Researcher: The surface this minibinder covers is made of a strand, a helix and the adjoining loops of a YbaB/EbfC family DNA-binding protein from Nocardiaceae.

The target sequence is: MTDETTSEPMIAQAATRDDSVRVRASESGLPVSIHIGSAELRYGGAELAATVLDLCRRATERARAERRTLLEQSGMSRDVLDMLGLPSASDVADAENELMDTEQPPSSWMTPL

The starting binder, 81 residues long, is: SSRRELRRRVRRRLDEINIVFEDLDAPDLMLDVLILALAPPGADVAEMVREGRRRRPRTLAEAREVAIDVRAAALEREEAQ

The two are predicted to dock like this:
């Protein structure tokens, strides 16, 4: 018996390629955990902060995509899911590719200095 | 809300986040990460970071208290609008 409908939030993770920084975040955009490895101060604090922000945004979108998949499996139509603003797994992959060029993060995380 | 009450609210939120720095003794980096973790949508994160950095925390504990104070001060300004 799988959990059919739950009040438990979807939580997902994103990490740097070497796994030195990992962030778990809920579908609501709130970080749940942040783990920073001891050896990764080579780029200074601003670079680390930007990495954490990027990972939090990515984890959030992954969690929201997991929510979408769950709702699709329960029979919710694509049009309704789109109205709810939930990304598909391919939307998340596309957005992550666009991050190599440029992208707009959640406003609270990227308010400029 | 009083500054003391705002600080208690911020501290409670920060206690809910599991933040782990493995063998890292860098108060200014911890400060930046904590401010980012605490910032709500629409917050002036850049100004909060500058405000925190000006306090020059020298230990991880000081960095934590500075982040809490900076966030609480921002909340106080929002409520005074």
């Amino acid at each position: 018996m799988t959990d059919e409908t739950t009040s438990e939030p979807m939580i997902a993770q994103a990490a740097t390629r070497d796994d030195s920084v990992r962030v778990r975040a809920s579908e609501s955009g709130l970080p749940v955990s942040i783990h920073i490895g001891s050896a990764e101060l080579r780029y200074g604090g601003a670079e680390l902060a930007a990495t954490v922000l990027d990972l939090c945004r990515r984890a959030t979108e992954r969690a929201r995509a997991e929510r979408r998949t769950l709702l699709e499996q329960s029979g919710m139509s694509r049009d309704v899911l789109d109205m709810l603003g939930l990304p598909s797994a391919s939307d998340v992959a596309d957005a992550e590719n666009e991050l190599m060029d440029t992208e707009q993060p959640p406003s609270s995380w990227m308010t400029p200095l | 809300s009083s500054r003391r009450e705002l600080r208690r609210r911020v501290r409670r939120r920060l206690d809910e986040i599991n933040i782990v720095f493995e063998d890292l003794d860098a108060p200014d980096l911890m400060l930046d990460v904590l401010i980012l973790a605490l910032a709500p949508p629409g917050a002036d994160v850049a100004e909060m970071v500058r405000e925190g950095r000006r306090r020059r925390p020298r230990t991880l504990a000081e960095a934590r208290e500075v982040a809490i104070d900076v966030r609480a001060a921002a909340l106080e300004r929002e409520e005074a609008q």

Modeller: The structures and binding outcomes here are all computed, and only experiments could confirm them. Each round is compared with the reference, meaning the best design so far.

Researcher: What does A to N at position 39, in a binder loop, do?

Modeller: Predicted binding is about the same, so the start remains the reference. A methyl group gives way to a polar amide, but neither design has a reliable placement on the target from which to read contacts.

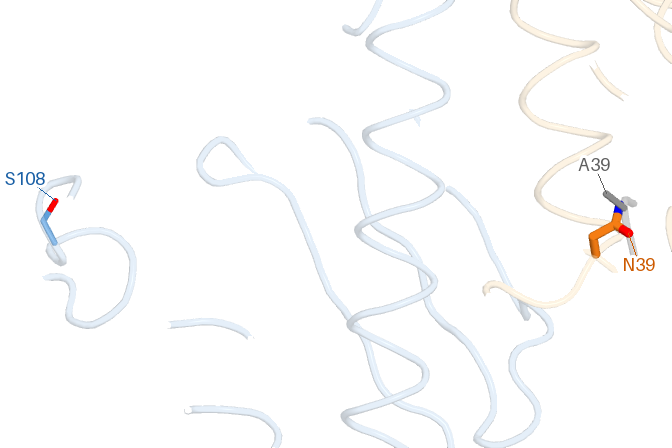
Binder A to N at position 39 with target S108, showing the old side chain in gray, the new one in orange and target residues in blue. The close-ups each come from a single predicted structure, whose polar contacts are dashed; the text counts only contacts that most of the models share.

Researcher: And I to E at position 19, in the binder's strand, with E to D at position 22 just beyond it?

Modeller: Predicted affinity falls. One swap puts a charge in place of a hydrophobic side chain and the other shortens an acid. With no dependable pose, contacts cannot say which matters.

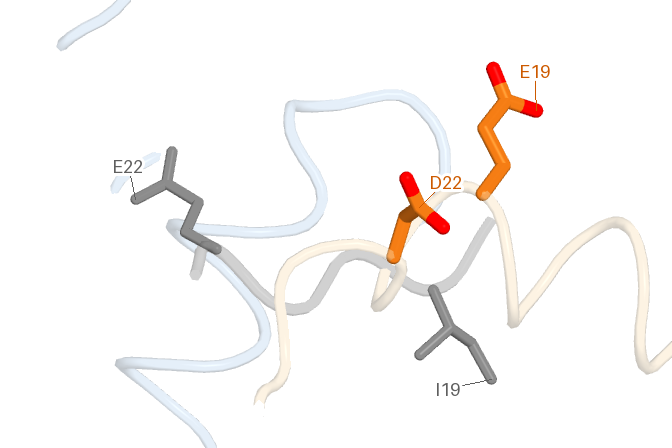
Binder I to E at position 19 and E to D at position 22, with the old binder overlaid on the new pose and no target residue near enough to draw.

Researcher: What about D to N at loop position 44?

Modeller: Computed binding hardly moves, and the swap is not kept. It removes a charge while preserving shape, which suggests that this charge matters little while the binder's placement is unsettled.

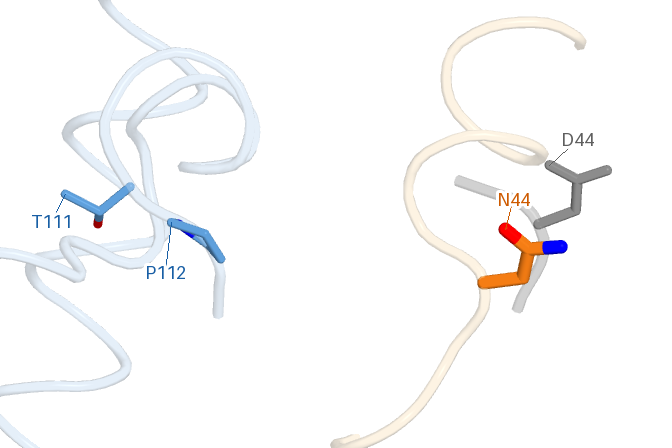
Binder D to N at position 44, with target T111 and P112.

Researcher: How does R to L at position 13, in the first helix, fare alongside E to R at position 22?

Modeller: The pair underperforms in silico. The helix loses a positive charge and the loop's acid becomes a base, but the docking is too uncertain to explain the loss.

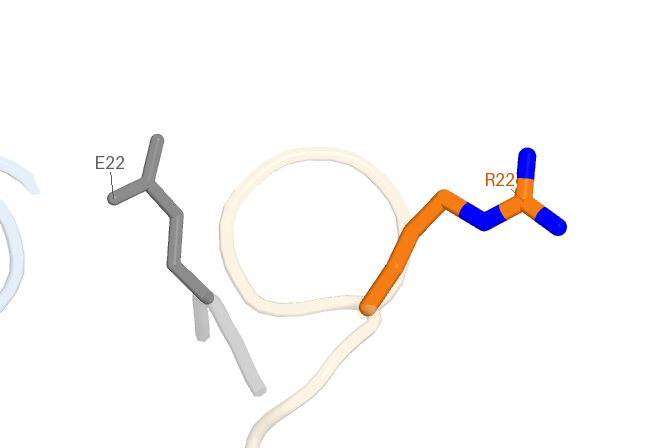
Binder E to R at position 22, with the old binder overlaid on the new pose and no target residue within drawing range.

Researcher: Take L to R at position 36, in the second helix, with D to E at position 44.

Modeller: That is predicted to weaken binding. A hydrophobic side chain becomes long and charged, and the loop's acid lengthens. Again there are no trustworthy contacts to compare.

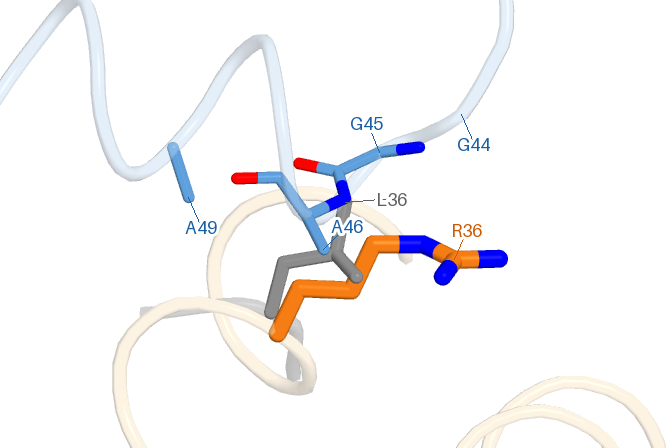
Binder L to R at position 36, with target G44, G45, A46 and A49 and the old binder overlaid on the new pose.

Researcher: What of I to W at position 17, in the loop before the strand, with L to M at position 36?

Modeller: Computed binding goes down. Both positions stay hydrophobic, one much bulkier and the other more flexible, and the binder still has no well-defined seat on the target.

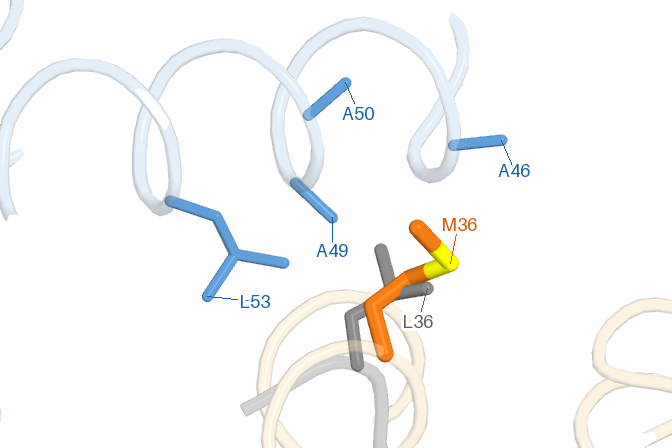
Binder L to M at position 36, with target A46, A49, A50 and L53 and the old binder overlaid on the new pose.

Researcher: And V to D at strand position 20, with E to D at position 22?

Modeller: Predicted affinity is essentially unchanged. Aspartate generally suits strands less well than valine, but a tie between two poorly placed designs says little about what an interface would tolerate.

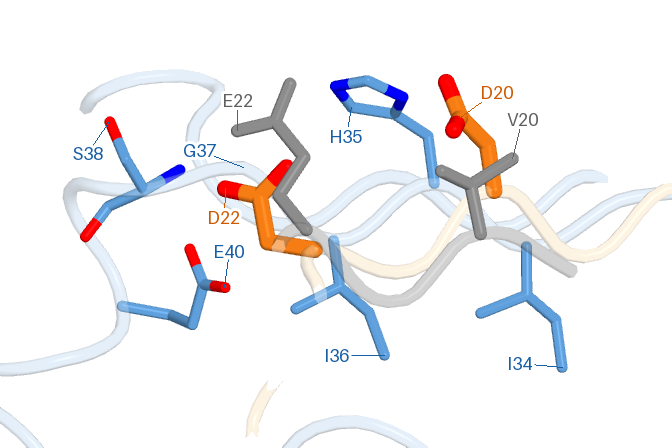
Binder V to D at position 20 and E to D at position 22, with target I34 through S38 and the old binder overlaid on the new pose.

Researcher: How about I to V at position 17 with F to M at strand position 21?

Modeller: The variant roughly matches the reference in silico and is set aside. Both swaps trim a side chain while keeping it hydrophobic, and the pose remains unresolved.

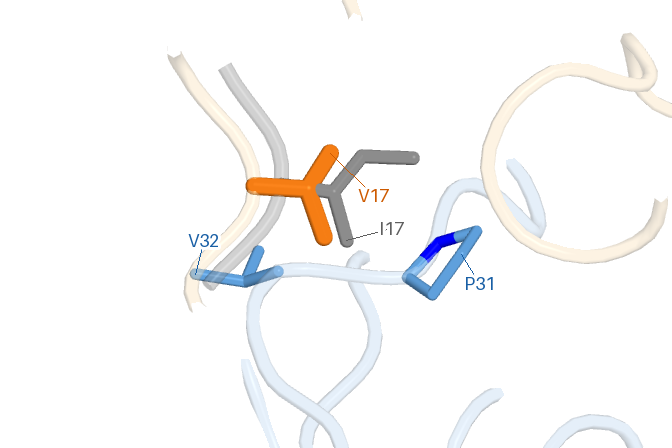
Binder I to V at position 17, with target P31 and V32.

Researcher: What does E to I at position 22 do alone?

Modeller: Predicted binding is weaker, so the start is still the reference. Glutamate's flexible, polar side chain may suit this loop better than a branched hydrocarbon, though no reliable contacts back that up.

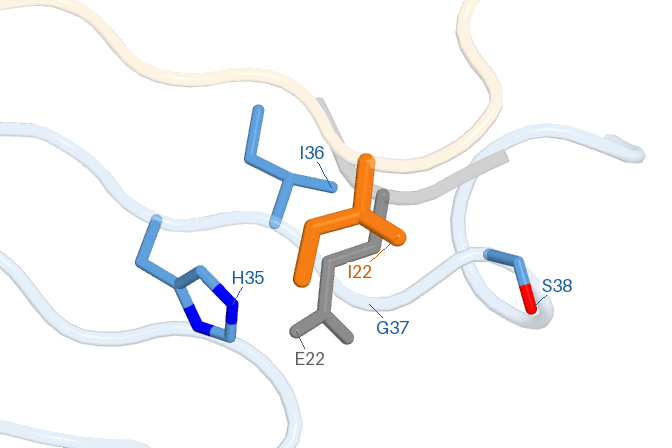
Binder E to I at position 22, with target H35, I36, G37 and S38.

Researcher: Take L to A at position 36 with V to L at position 49, in the third helix.

Modeller: Predicted affinity rises sharply, and this becomes the reference. The binder now has a well-defined pose, with its A36 nestled against A49, V52 and L53 of the target helix and its L49 resting on target A49. Plausibly the small alanine lets the helices approach while the longer leucine reaches across, but the swaps come together and neither can take sole credit.

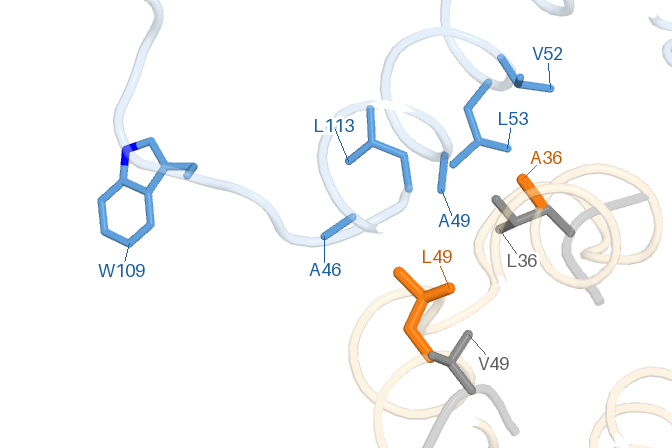
Binder L to A at position 36 and V to L at position 49, with target A46, A49, V52, L53, W109 and L113.

Researcher: What about A to R at position 36 with G to N at loop position 42?

Modeller: Computed binding goes down. Binder R36 still meets target A49 and L53 but loses V52, and binder V33, V45 and L49 lose their contacts with that helix too. Binder N42 grazes target R57, and the backbone of binder P41 gains a hydrogen bond to it. That apparently fails to offset the lost packing, which arginine's bulk may cause.

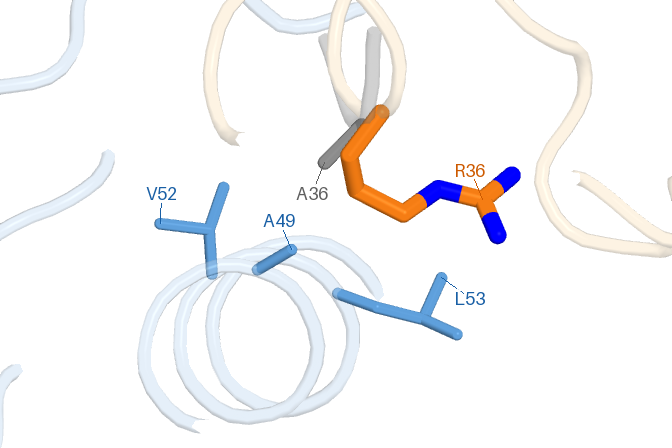
Binder A to R at position 36, with target A49, V52 and L53.

Researcher: And A to W at position 36 with D to V at position 44?

Modeller: Predicted binding is far weaker, and the pose becomes uncertain again. Binder D44 has no lasting target contact in the reference, so the likelier cause is a large indole where alanine fits against target A49, V52 and L53.

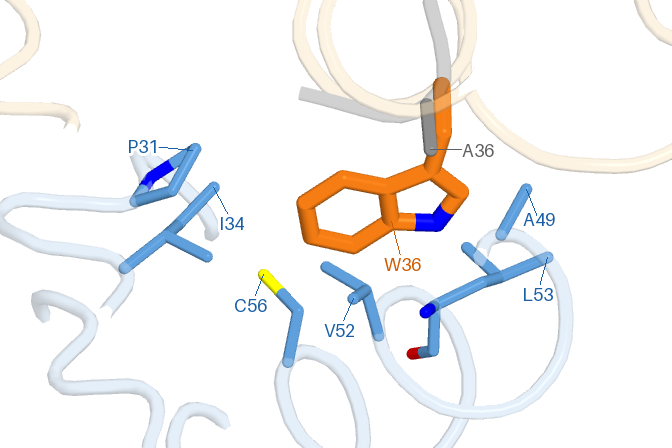
Binder A to W at position 36, with target P31, I34, A49, V52, L53 and C56.

Researcher: What does A to N at position 26, in the loop after the strand, do?

Modeller: It is predicted to strengthen binding and is carried forward. The contacts do not explain why: binder A26 brushes target L41, N26 has no persistent partner, and binder V33 loses its contact with target V52.

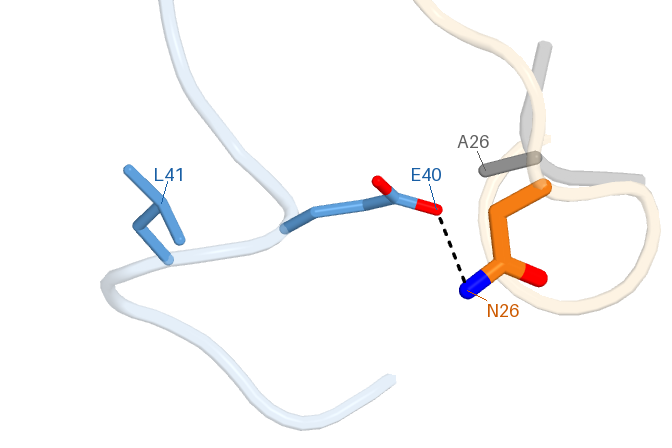
Binder A to N at position 26, with target E40 and L41.

Researcher: How about E to D at position 16, in the first helix, with L to A at position 29, in the second?

Modeller: The pair outperforms in silico, and both swaps join the reference. Binder position 16 only skims target V32 with either acid. Binder L29 leans on target L48, whereas A29 lightly touches target L41 and L48. Elsewhere, binder D23 now meets target S38, binder N26 hydrogen-bonds to the backbone of target L41, and binder V33 regains target V52. Less bulk at position 29 may let its neighbours settle closer, though that swap is not tested alone.

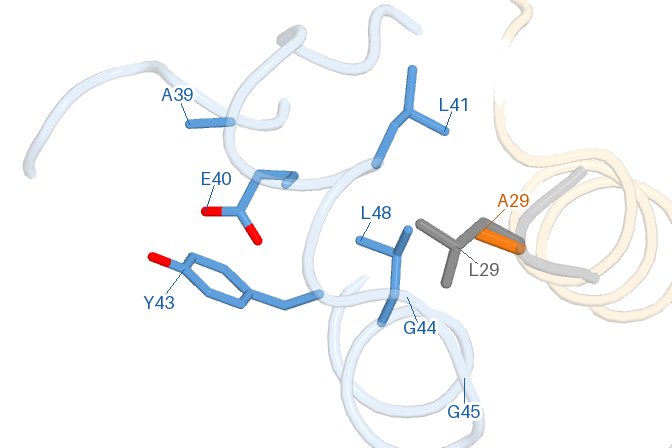
Binder L to A at position 29, with target residues including L41, G44, G45 and L48.

Researcher: Take I to M at position 17 with R to E at position 53, in the third helix.

Modeller: Predicted affinity falls steeply. Binder I17 lies against target P31 and I34, while M17 keeps only P31. Binder R53's faint contact with target G45 disappears, although binder L24 gains one with target L41. A poorer hydrophobic fit, the charge reversal or both could be responsible.

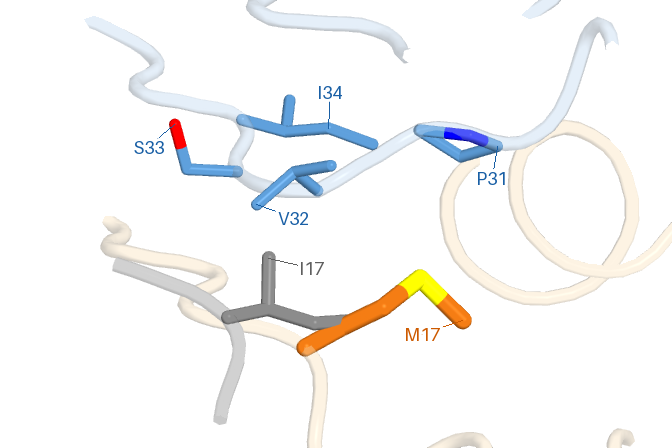
Binder I to M at position 17, with target P31, V32, S33 and I34.

Researcher: What of N to M at position 26 with A to L at position 36?

Modeller: Computed binding goes down a long way. Binder M26 touches target L41, but its side chain cannot donate asparagine's hydrogen bond, and binder L36 keeps target A49 and L53 while losing V52. Binder V33 gains target I34, yet binder I17 and F21 part from target I34 and L41 respectively, and binder E22 loses its hydrogen bond to the backbone of target S38. The disturbance seems to spread along the interface.

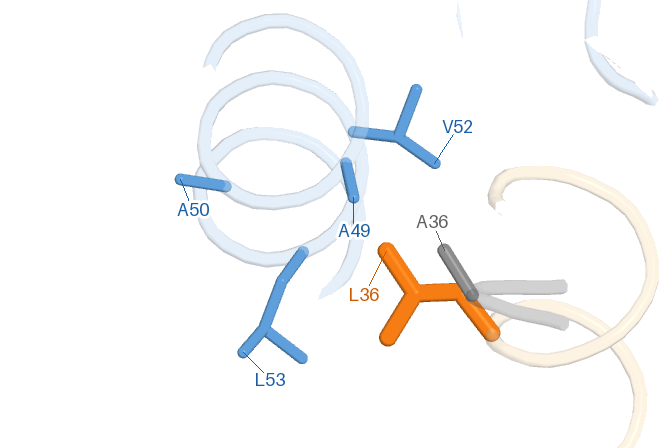
Binder A to L at position 36, with target A49, A50, V52 and L53.

Researcher: And F to A at position 21 with A to Y at position 36?

Modeller: This underperforms badly in silico. Binder F21 spans target I36 and L41, but A21 reaches only I36, and binder Y36 misses target V52. Binder A29 picks up target G45, while binder E22 loses its packing against target H35 and its bond to target S38, which binder D23 also leaves. Removing one ring may leave a gap, and adding the other may prop the helices apart.

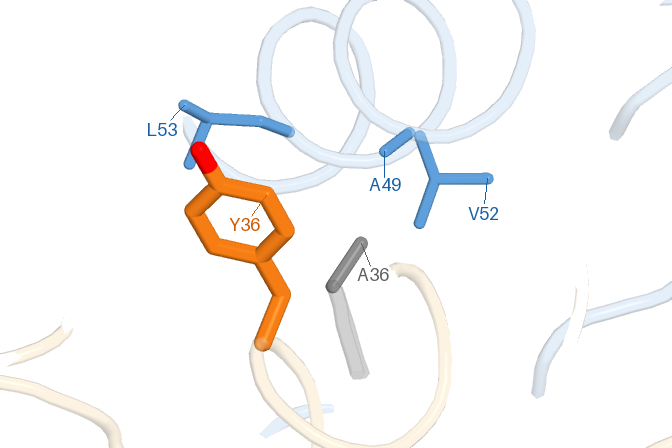
Binder A to Y at position 36, with target A49, V52 and L53.

Researcher: What about V to L at position 20 with N to S at position 26?

Modeller: Predicted binding is much weaker. Like valine, binder L20 makes backbone hydrogen bonds with target I34 and I36 and lies against H35. Binder S26 loses the bond to target L41, and binder V33 leaves target V52, though binder D32 gains a hydrogen bond to the backbone of target A46. Serine may be too short, but leucine's lower preference for strands could also contribute.

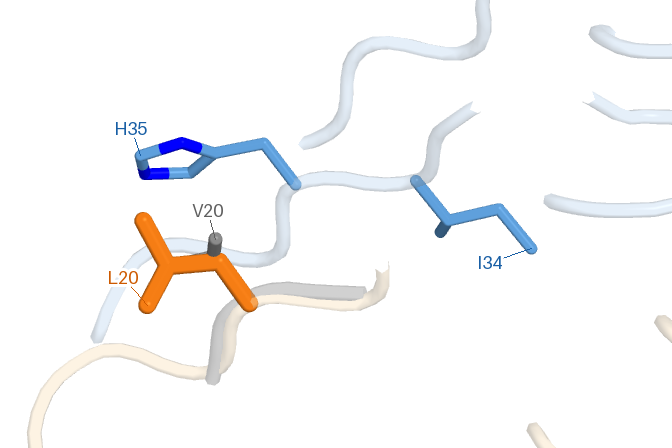
Binder V to L at position 20, with target I34 and H35.

Researcher: Which design comes out best overall?

Modeller: The one carrying D16, N26, A29, A36 and L49, whose predicted binding is far stronger than the start's. Its sequence is: SSRRELRRRVRRRLDDINIVFEDLDNPDAMLDVLIAALAPPGADVAEMLREGRRRRPRTLAEAREVAIDVRAAALEREEAQ

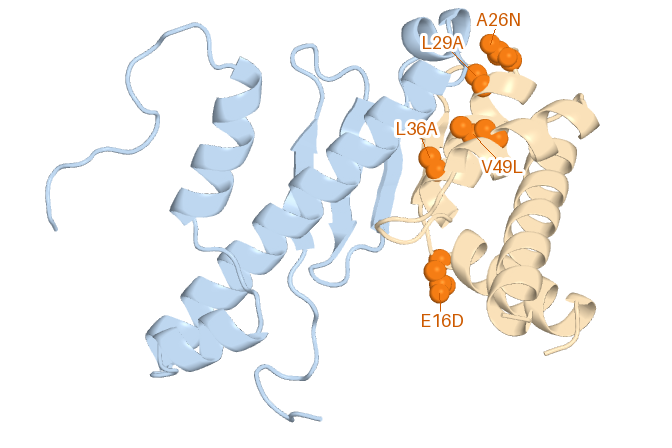
The whole final complex, with the target in pale blue, the binder in pale orange and side chains that differ from the start as orange spheres.

Researcher: So what does this target want from a binder?

Modeller: The predictions favor a strand paired with the target's strand, with binder N18, V20 and E22 bonding backbone to backbone along target V32, I34 and I36. Hydrophobic side chains at binder I17, I19 and F21 cover target P31, I34, I36 and L41. Polar groups secure the ends: binder R13 bonds to the backbone of target P31, binder E22 to target H35 and S38, and binder N26 to the backbone of target L41.

Against the target helix, they favor a small residue at binder position 36, surrounded by hydrophobic V33, V45 and L49, and perhaps another small one at position 29. The clearest thing to avoid is bulk at position 36, since every replacement of that alanine lowers predicted affinity, though always alongside another swap. With the same caution, the predictions favor keeping the binder's branched I17, aromatic F21 and hydrogen-bonding N26.